Mutations in a minibinder against a Flavobacteriales G domain-containing protein

The starting design was a 93-residue, three-helix minibinder that lay across helices, strands and loops of a G domain-containing protein from Flavobacteriales. All structures and binding outcomes described here were computed, not measured.

Target sequence: MKKILIVKGVSDAGKSTIINQVNDWVLANYTNTNTITIEGNGVDRYGYIQVGRFRIGFISEGDTYEHVKLRLDELHLLDCDVIVCASRTRLSSFTAVWEFINLHNTVRLTYLHRFINVFFPANTPQTDLVVKELQTWLTGLEKL

Starting binder sequence: SEELREAIAELLRLGKEYKKARRRNWAVEDKLGQKLSLEEFREVKAELDEADDAYAEAYGKVNDQFAAVYRAAGRPPDGPEYTSDLKEFLDAV

The two are predicted to dock like this:
């Protein structure tokens, strides 16, 4: 069963910071990692981390429908076992996330989806709570 | 102290409201995994926006009251111990 974890919040919620911290944590928490950056920079990261046979895709910017749609489709074609992405609460990128879930789950359940809400601007303690929640979902995955 | 006792009682009350808002929010989000027409999606999205607002409000009230409990106990309402305790409370409601 594949997973899609969606950090959902308003534009200043710190969604990309959260996702980037989780990306850094994967590199620190697992050995034998290989990072493939498809596009972006240290702030807006798009690509995947290979952890042995397990592949974790990351899309840390979730501003536009078109970018989220294309990047989700590409990570699916790359056979990512888990996708961690951002979504706004408004219809733009949220619609792209819904279309992805609808496409891949209604004929056969391909992705267990989970929204992780960020209700307030990026400051502690909620930022730390969301990071810890994502880390929980990503713990022990290589041992499967 | 009486101040601390009253703050904890209010926290527990707000925790119950948070649990209800979370449960409603998650139930609406689960509909997104079902087969939906575009019209049905728009209806679910509108319901989700309302549930998100209620959930955010309930979370904010718990966060504020959790800090008030810490202050009444003479403890700093920030830092890694605070964050860990808040997460444990929210998970346990």
């Amino acid at each position: 069963m594949k997973k899609i974890l969606i950090v959902k919040g308003v534009s200043d919620a710190g969604k990309s910071t959260i996702i980037n911290q989780v990306n850094d944590w994967v590199l620190a928490n697992y050995t034998n990692t290989n990072t493939i950056t498809i596009e972006g920079n240290g702030v807006d990261r798009y690509g995947y981390i290979q952890v042995g046979r397990f592949r974790i895709g990351f899309i840390s910017e979730g501003d536009t429908y078109e970018h989220v749609k294309l990047r989700l489709d590409e990570l699916h074609l790359l056979d990512c076992d888990v996708i961690v992405c951002a979504s706004r609460t408004r219809l733009s990128s949220f619609t792209a996330v819904w279309e992805f879930i609808n496409l891949h789950n209604t004929v056969r359940l391909t992705y267990l989806h989970r929204f992780i809400n960020v209700f307030f601007p990026a400051n502690t303690p909620q930022t730390d709570l969301v990071v810890k929640e994502l880390q929980t979902w990503l713990t022990g995955l290589e041992k499967l | 102290s009486e101040e601390l006792r009253e703050a904890i009682a209010e926290l527990l009350r707000l925790g119950k409201e948070y649990k209800k808002a979370r449960r409603r929010n998650w139930a609406v989000e689960d509909k997104l995994g079902q087969k939906l027409s575009l019209e049905e999606f728009r209806e679910v999205k509108a319901e989700l926006d309302e549930a998100d607002d209620a959930y955010a409000e309930a979370y904010g009230k718990v966060n504020d009251q959790f800090a008030a409990v810490y202050r009444a106990a003479g403890r700093p309402p920030d830092g890694p111990e605070y964050t860990s305790d808040l997460k444990e409370f929210l998970d346990a409601v």

Binder helix 1 and the beginning of helix 2 covered an aromatic patch formed by target F94, W98 and F115. Further along, helix 2 formed a salt bridge with target K8 and passed over the loop bearing target F119 and F120. Helix 3 rested against the target helix carrying L129, K132 and E133. Each mutant of the binder was compared with the current lead, initially the starting design.

The first mutant combined L48K, D52S and N63R in helix 2. L48 had rested on target F94, D52 had paired with target K8, and N63 had grazed target P125. The predicted change in binding was a large decrease, and no reliable pose emerged. Placing a charge against an aromatic ring while removing a salt bridge probably cost both hydrophobic and electrostatic attraction.

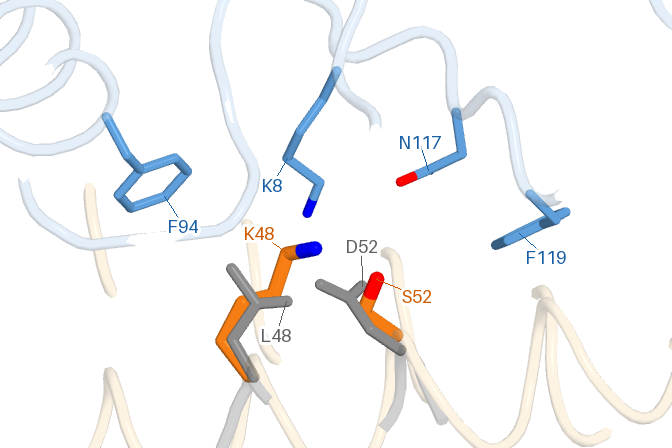
D52S and L48K overlaid on the starting pose near target K8, F94 and F119, with old side chains gray, new ones orange and target residues blue. Dashes in these pictures mark polar contacts in a single prediction; the text goes by what most predictions agree on, which may be fewer bonds.

Y59F and N63Y were next made in helix 2. Y59 had contacted target F119, F120, Q126 and L129, while N63 had only brushed target P125. The predicted consequence for complex formation was a gain, and this mutant became the current lead. F59 kept the hydrophobic partners but left target Q126, and Y63 lay against target F120 and hydrogen-bonded to target N123. Binder Y82 lost its contact with target P125. Fuller aromatic coverage of the target loop may explain the gain, although neither mutation was tested alone.

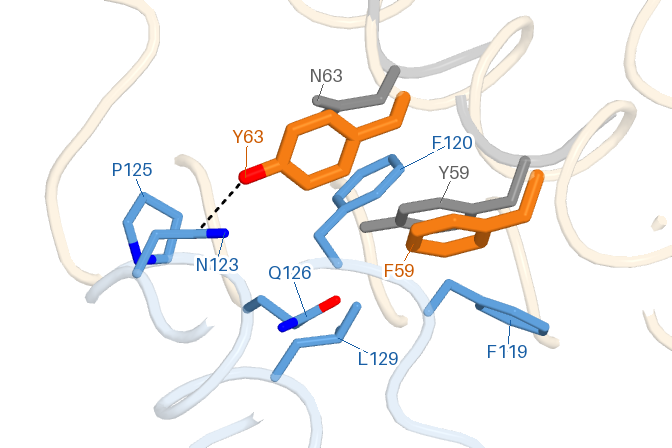
Y59F and N63Y beside target F119, F120, N123 and L129.

The next mutant carried L32Y in helix 1 with L48A and Y55F in helix 2. L32 had nestled among target F94, W98 and F115, L48 had touched target F94, and Y55 had leaned on target F119. Modelled affinity was left far lower, with no well-defined complex. Tyrosine may have crowded the aromatic patch, while alanine was probably too short to cover target F94.

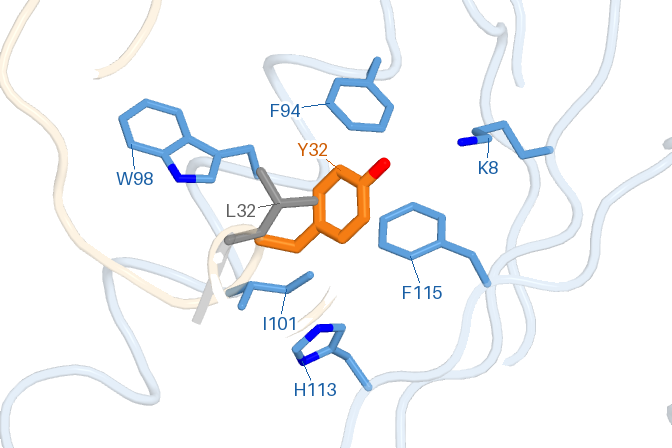
L32Y overlaid on the lead's pose near target F94, W98 and F115.

R75L altered a loop residue with no stable target contact, and K87F replaced a helix 3 lysine that lay along target L129 and K132 and paired with target E133. The current lead was predicted to remain much the better binder, and the mutant could not be placed reliably. Phenylalanine offers a hydrophobic surface but no charge, so loss of the salt bridge was a plausible cause.

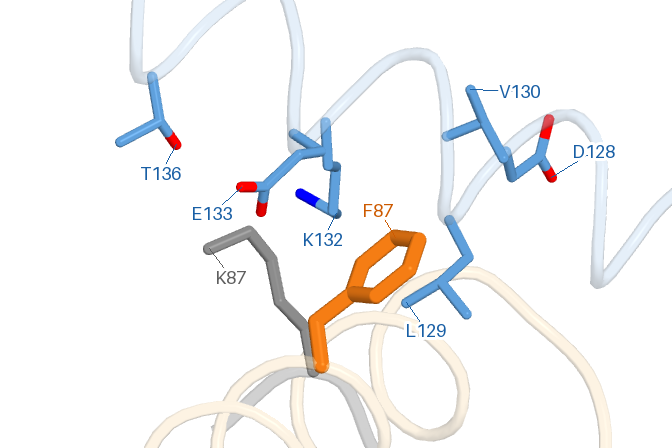
K87F overlaid on the lead's pose near target L129, K132 and E133.

G60M in helix 2 was paired with D91R in helix 3. G60 had just reached target F120, and D91 had sat near the like-charged target E133. The mutations severely compromised predicted affinity and left the pose uncertain. Arginine might have been expected to relieve the repulsion, and methionine may have lacked room beside target F120, but the contacts did not settle the cause.

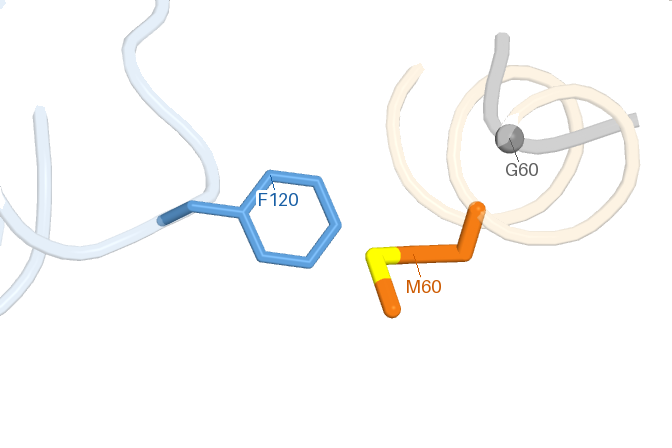
G60M beside target F120.

Another mutant joined L36M, in the loop after helix 1, to F41S and Y55F in helix 2. L36 had skimmed target W98 and N102, F41 had covered target L91, F94 and W98, and Y55 had met target F119. Computed binding weakened greatly, and no dependable pose was found. Two of the mutations were conservative, which made the loss of the F41 ring the likeliest explanation.

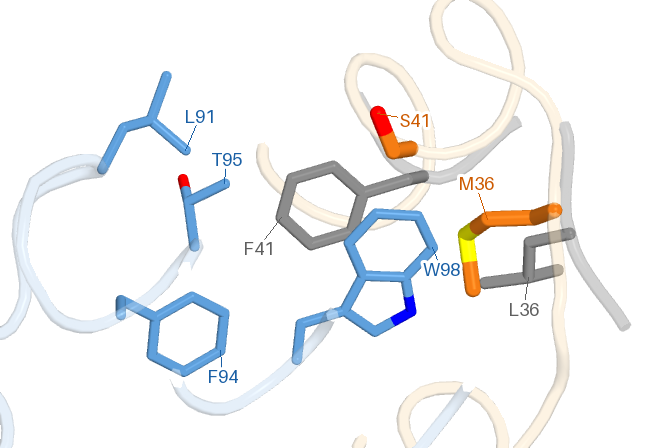
F41S and L36M overlaid on the lead's pose near target L91, F94 and W98.

A68V in helix 2 was combined with P80N and T83V in helix 3. Neither A68 nor P80 had held a lasting target contact, whereas T83 had touched target D128, L129 and K132. The predicted change in binding was an increase, and this mutant became the current lead, retaining F59 and Y63. N80 hydrogen-bonded to target K132, V83 kept the threonine's partners and added target P125, and V68 stayed off the interface. Valine resembles threonine in shape but has a methyl in place of the hydroxyl, which may have suited the nonpolar target P125 and L129. The individual contributions were not separated.

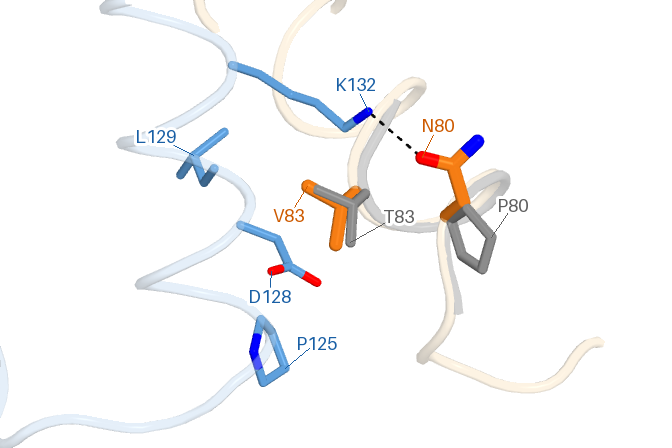
T83V and P80N beside target P125, D128, L129 and K132.

N25E and D30N in helix 1 accompanied K35F in the following loop. N25 had lightly touched target N117, D30 had grazed target H113 and R114, and K35 had rested on target T106. The modelled effect on complex formation was a large loss, with no settled binding mode. Removing an acid near target R114 may have mattered, but these peripheral contacts did not explain so large an effect.

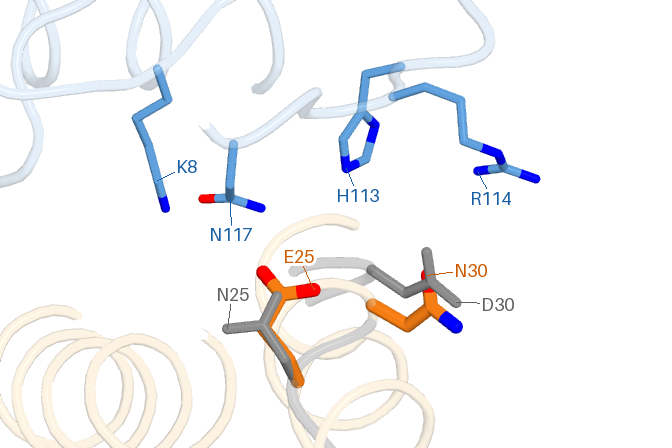
N25E and D30N overlaid on the lead's pose near target H113, R114 and N117.

The following mutant carried E29R in helix 1 and A56E in helix 2. E29 had lain against target F115 and shared a backbone hydrogen bond with target H113, and A56 had faced target F119. Predicted affinity ended far lower, and the pose was unresolved. Arginine may have been unwelcome near the positively charged target K8, and glutamate put a charge where a methyl had met an aromatic ring.

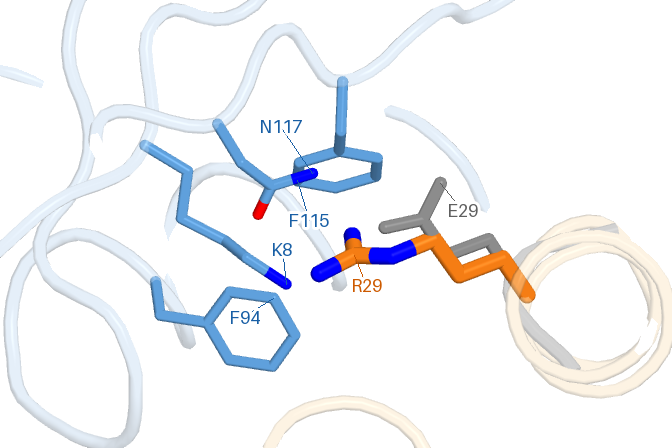
E29R overlaid on the lead's pose near target K8, F115 and N117.

Q34K, in the loop after helix 1, was made with K45R and Y63A in helix 2. Q34 had shared a backbone hydrogen bond with target N102. K45 had touched target R90 and F94 and hydrogen-bonded to the backbone of the former, while Y63 had engaged target F120 and N123. The current lead was expected to bind far better than this mutant, which had no trustworthy pose. Alanine could supply neither the ring nor the hydroxyl of Y63, though the other mutations may have contributed.

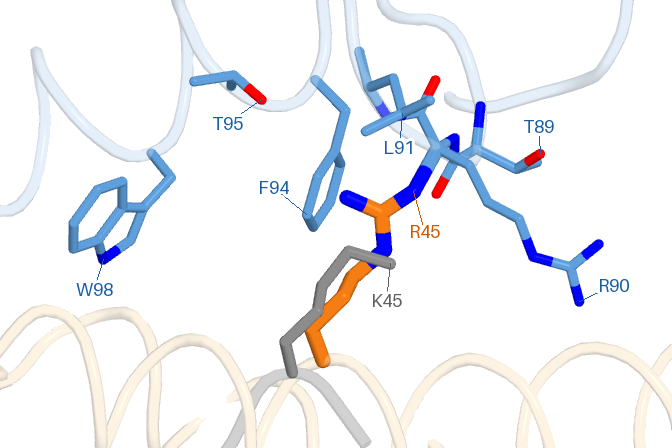
K45R beside target R90, L91 and F94.

F41D in helix 2 was combined with V83S and E88D in helix 3. F41 had rested on target W98, V83 had contacted target P125, D128, L129 and K132, and E88 had no persistent partner. These mutations cut predicted affinity sharply, and no convincing complex formed in the model. Small polar side chains probably left two separate hydrophobic sites poorly covered.

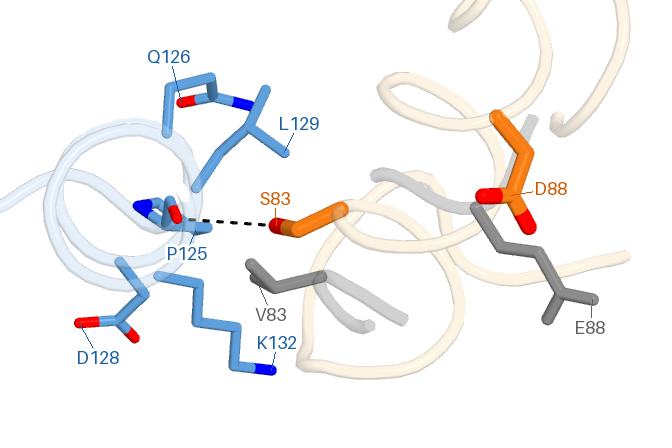
V83S and E88D shown with target P125, D128, L129 and K132.

E29R was then paired with V44E in helix 2. E29 had contacted target H113 and F115, while V44 had no regular contact with the target. Modelled binding weakened greatly, without a reliable pose. The recurrence of E29R pointed to the charge reversal, although a glutamate at position 44 could have disturbed the binder's own packing.

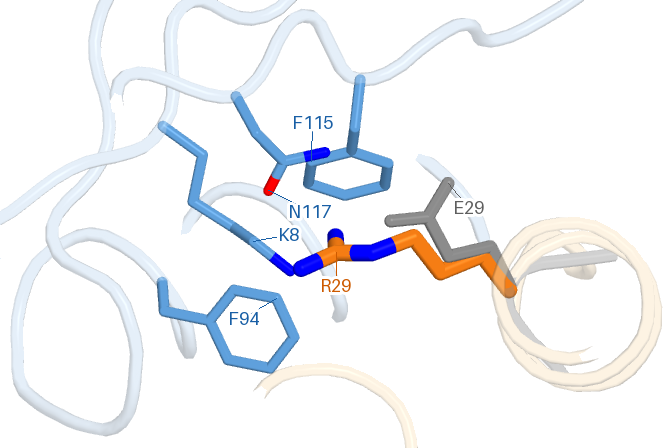
E29R overlaid on the lead's pose near target K8, F94 and F115.

A further mutant carried D49E in helix 2 with V83M and L90F in helix 3. D49 had formed a salt bridge with target R90, V83 had sat between target P125 and K132, and binder L90 had touched target L129. The predicted change in binding was a steep decrease, and the placement was uncertain. Each mutation preserved charge or hydrophobicity but added size, suggesting that at least one site had little spare room.

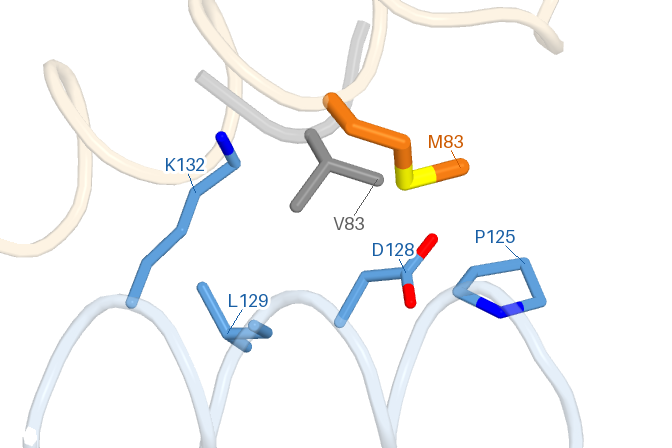
V83M overlaid on the lead's pose near target P125, L129 and K132.

E29R was also combined with the loop mutations Q34N and L36F. E29 had met target H113 and F115, Q34 had hydrogen-bonded to target N102, and L36 had brushed target W98. The computed consequence for complex formation was a large loss, with no clear pose. This again implicated E29R without isolating it, since the bulkier F36 could have displaced the loop.

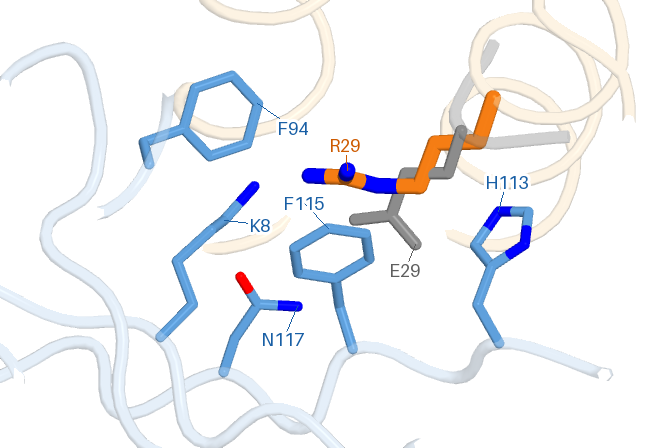
E29R overlaid on the lead's pose near target K8, H113 and F115.

F41Q and Y63M in helix 2 were joined by V83W in helix 3. The original residues had engaged target W98, target F120 and N123, and the target surface around L129, respectively. Affinity appeared far lower in the prediction, which gave no dependable pose. Two aromatic contacts and the tyrosine hydroxyl were given up, and tryptophan was probably too large for the valine's site.

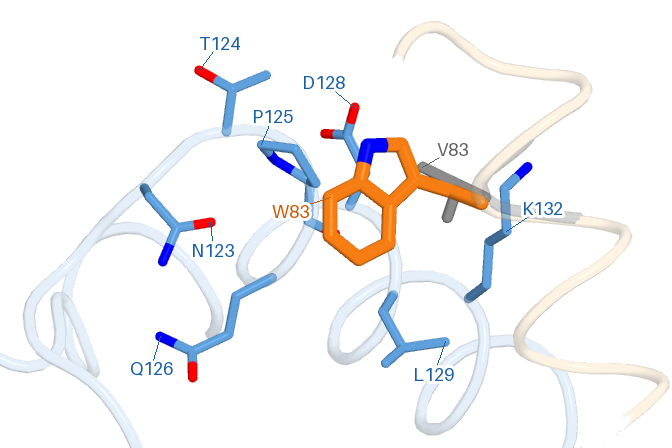
V83W overlaid on the lead's pose near target P125, D128, L129 and K132.

L32T, D49S and K87G altered helices 1, 2 and 3, respectively. L32 had contacted target W98 and F115, D49 had paired with target R90, and K87 had paired with target E133 and hydrogen-bonded to target T136. The current lead remained by far the better predicted binder, and the mutant's pose was undetermined. The shorter side chains could not form either salt bridge and likely covered less of the aromatic patch, while glycine may have loosened helix 3.

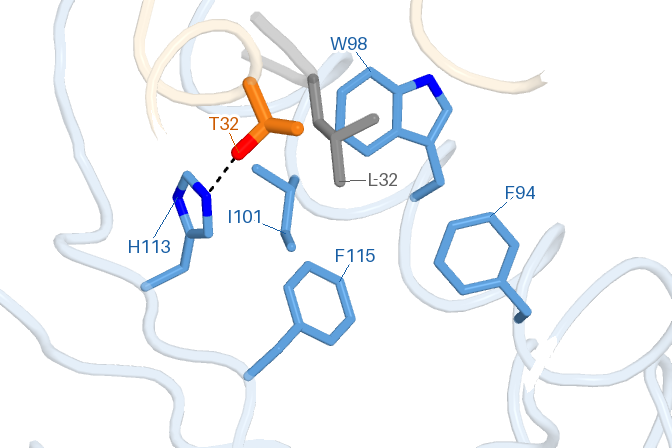
L32T beside target F94, W98 and F115.

K45R and A56E were brought together in helix 2. K45 had engaged target R90 and F94, and A56 had faced target F119. The pair strongly compromised predicted affinity. R45 lost the lysine's contacts and only grazed target L91, while E56 still touched target F119. The hydrogen bonds from Y63 to target N123 and from N80 to target K132 also disappeared. The larger side chains may therefore have shifted the whole binder, showing that even a charge-preserving mutation need not preserve contacts.

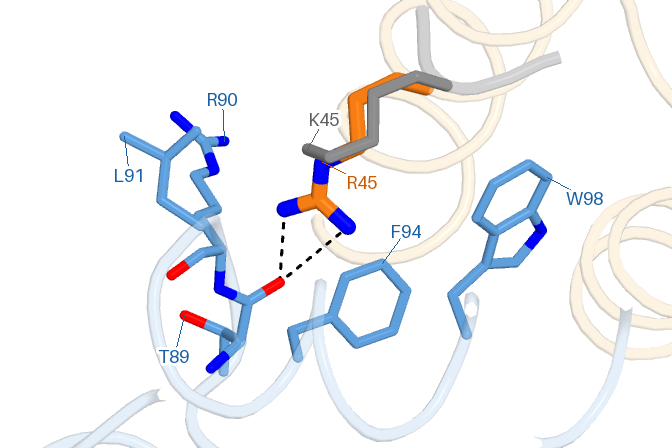
K45R beside target T89, R90, L91 and F94.

E29N, D53N and L86V likewise placed one mutation in each helix. E29 had contacted target H113 and F115, D53 had formed a salt bridge with target R90, and L86 had lain on target L129. Predicted binding weakened greatly, and no firm pose emerged. Neutralizing two acids probably reduced attraction to nearby basic target residues, and valine may have fallen short of target L129.

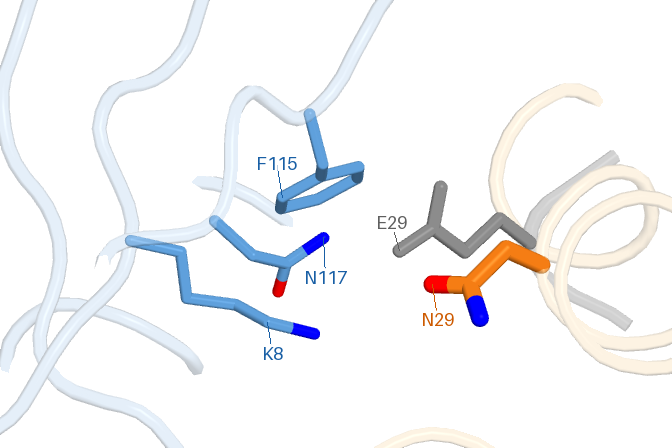
E29N overlaid on the lead's pose near target K8, F115 and N117.

F41S, A56D and F59V were combined in helix 2. F41 had rested on target W98, A56 on target F119, and F59 on target F119, F120 and L129. The predicted change in binding was a large decrease, with no reliable complex. Removing two rings and placing an acid against target F119 probably undermined both aromatic regions.

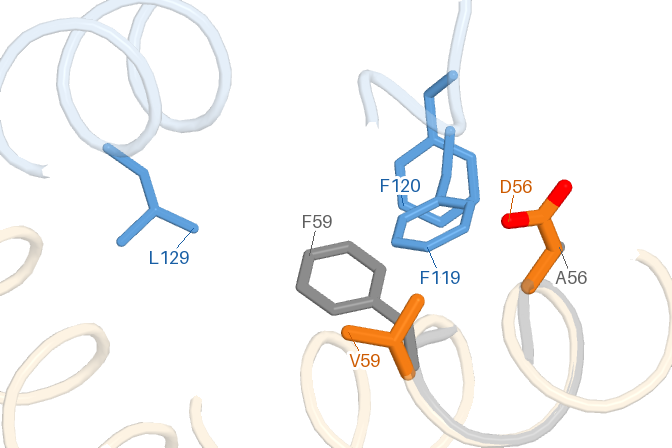
F59V and A56D overlaid on the lead's pose near target F119, F120 and L129.

The best design overall carried Y59F, N63Y, A68V, P80N and T83V. It was predicted to bind far better than the starting design, and its interface was modelled with confidence.

Final binder sequence: SEELREAIAELLRLGKEYKKARRRNWAVEDKLGQKLSLEEFREVKAELDEADDAYAEAFGKVYDQFAVVYRAAGRPPDGNEYVSDLKEFLDAV

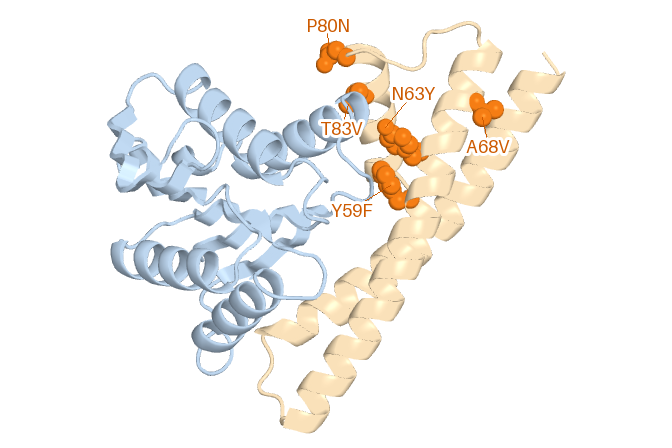
The whole final complex, with the target pale blue, the binder pale orange and side chains that differ from the start as orange spheres.

Because every mutant carried several mutations, the preferences at single positions remained inferences. The predictions favored hydrophobic coverage of three target regions. The patch of target F94, W98 and F115 took leucines at binder positions 32 and 48 and phenylalanine at 41. The loop bearing target F119 and F120 took aromatic residues at 55, 59 and 63 and a small alanine at 56, with the Y63 hydroxyl reaching target N123. The surface around target L129 took a compact valine at 83 and leucines at 86 and 90.

Around these regions, the predictions favored complementary polar groups: binder D49 and D53 for target R90, D52 for target K8, K87 for target E133 and N80 for target K132, with glutamate kept at 29 and lysine at 45. They disfavored combinations that removed salt bridges, put small or polar residues at 41, introduced acids at 56, or departed far from the size of leucine at 32 or valine at 83.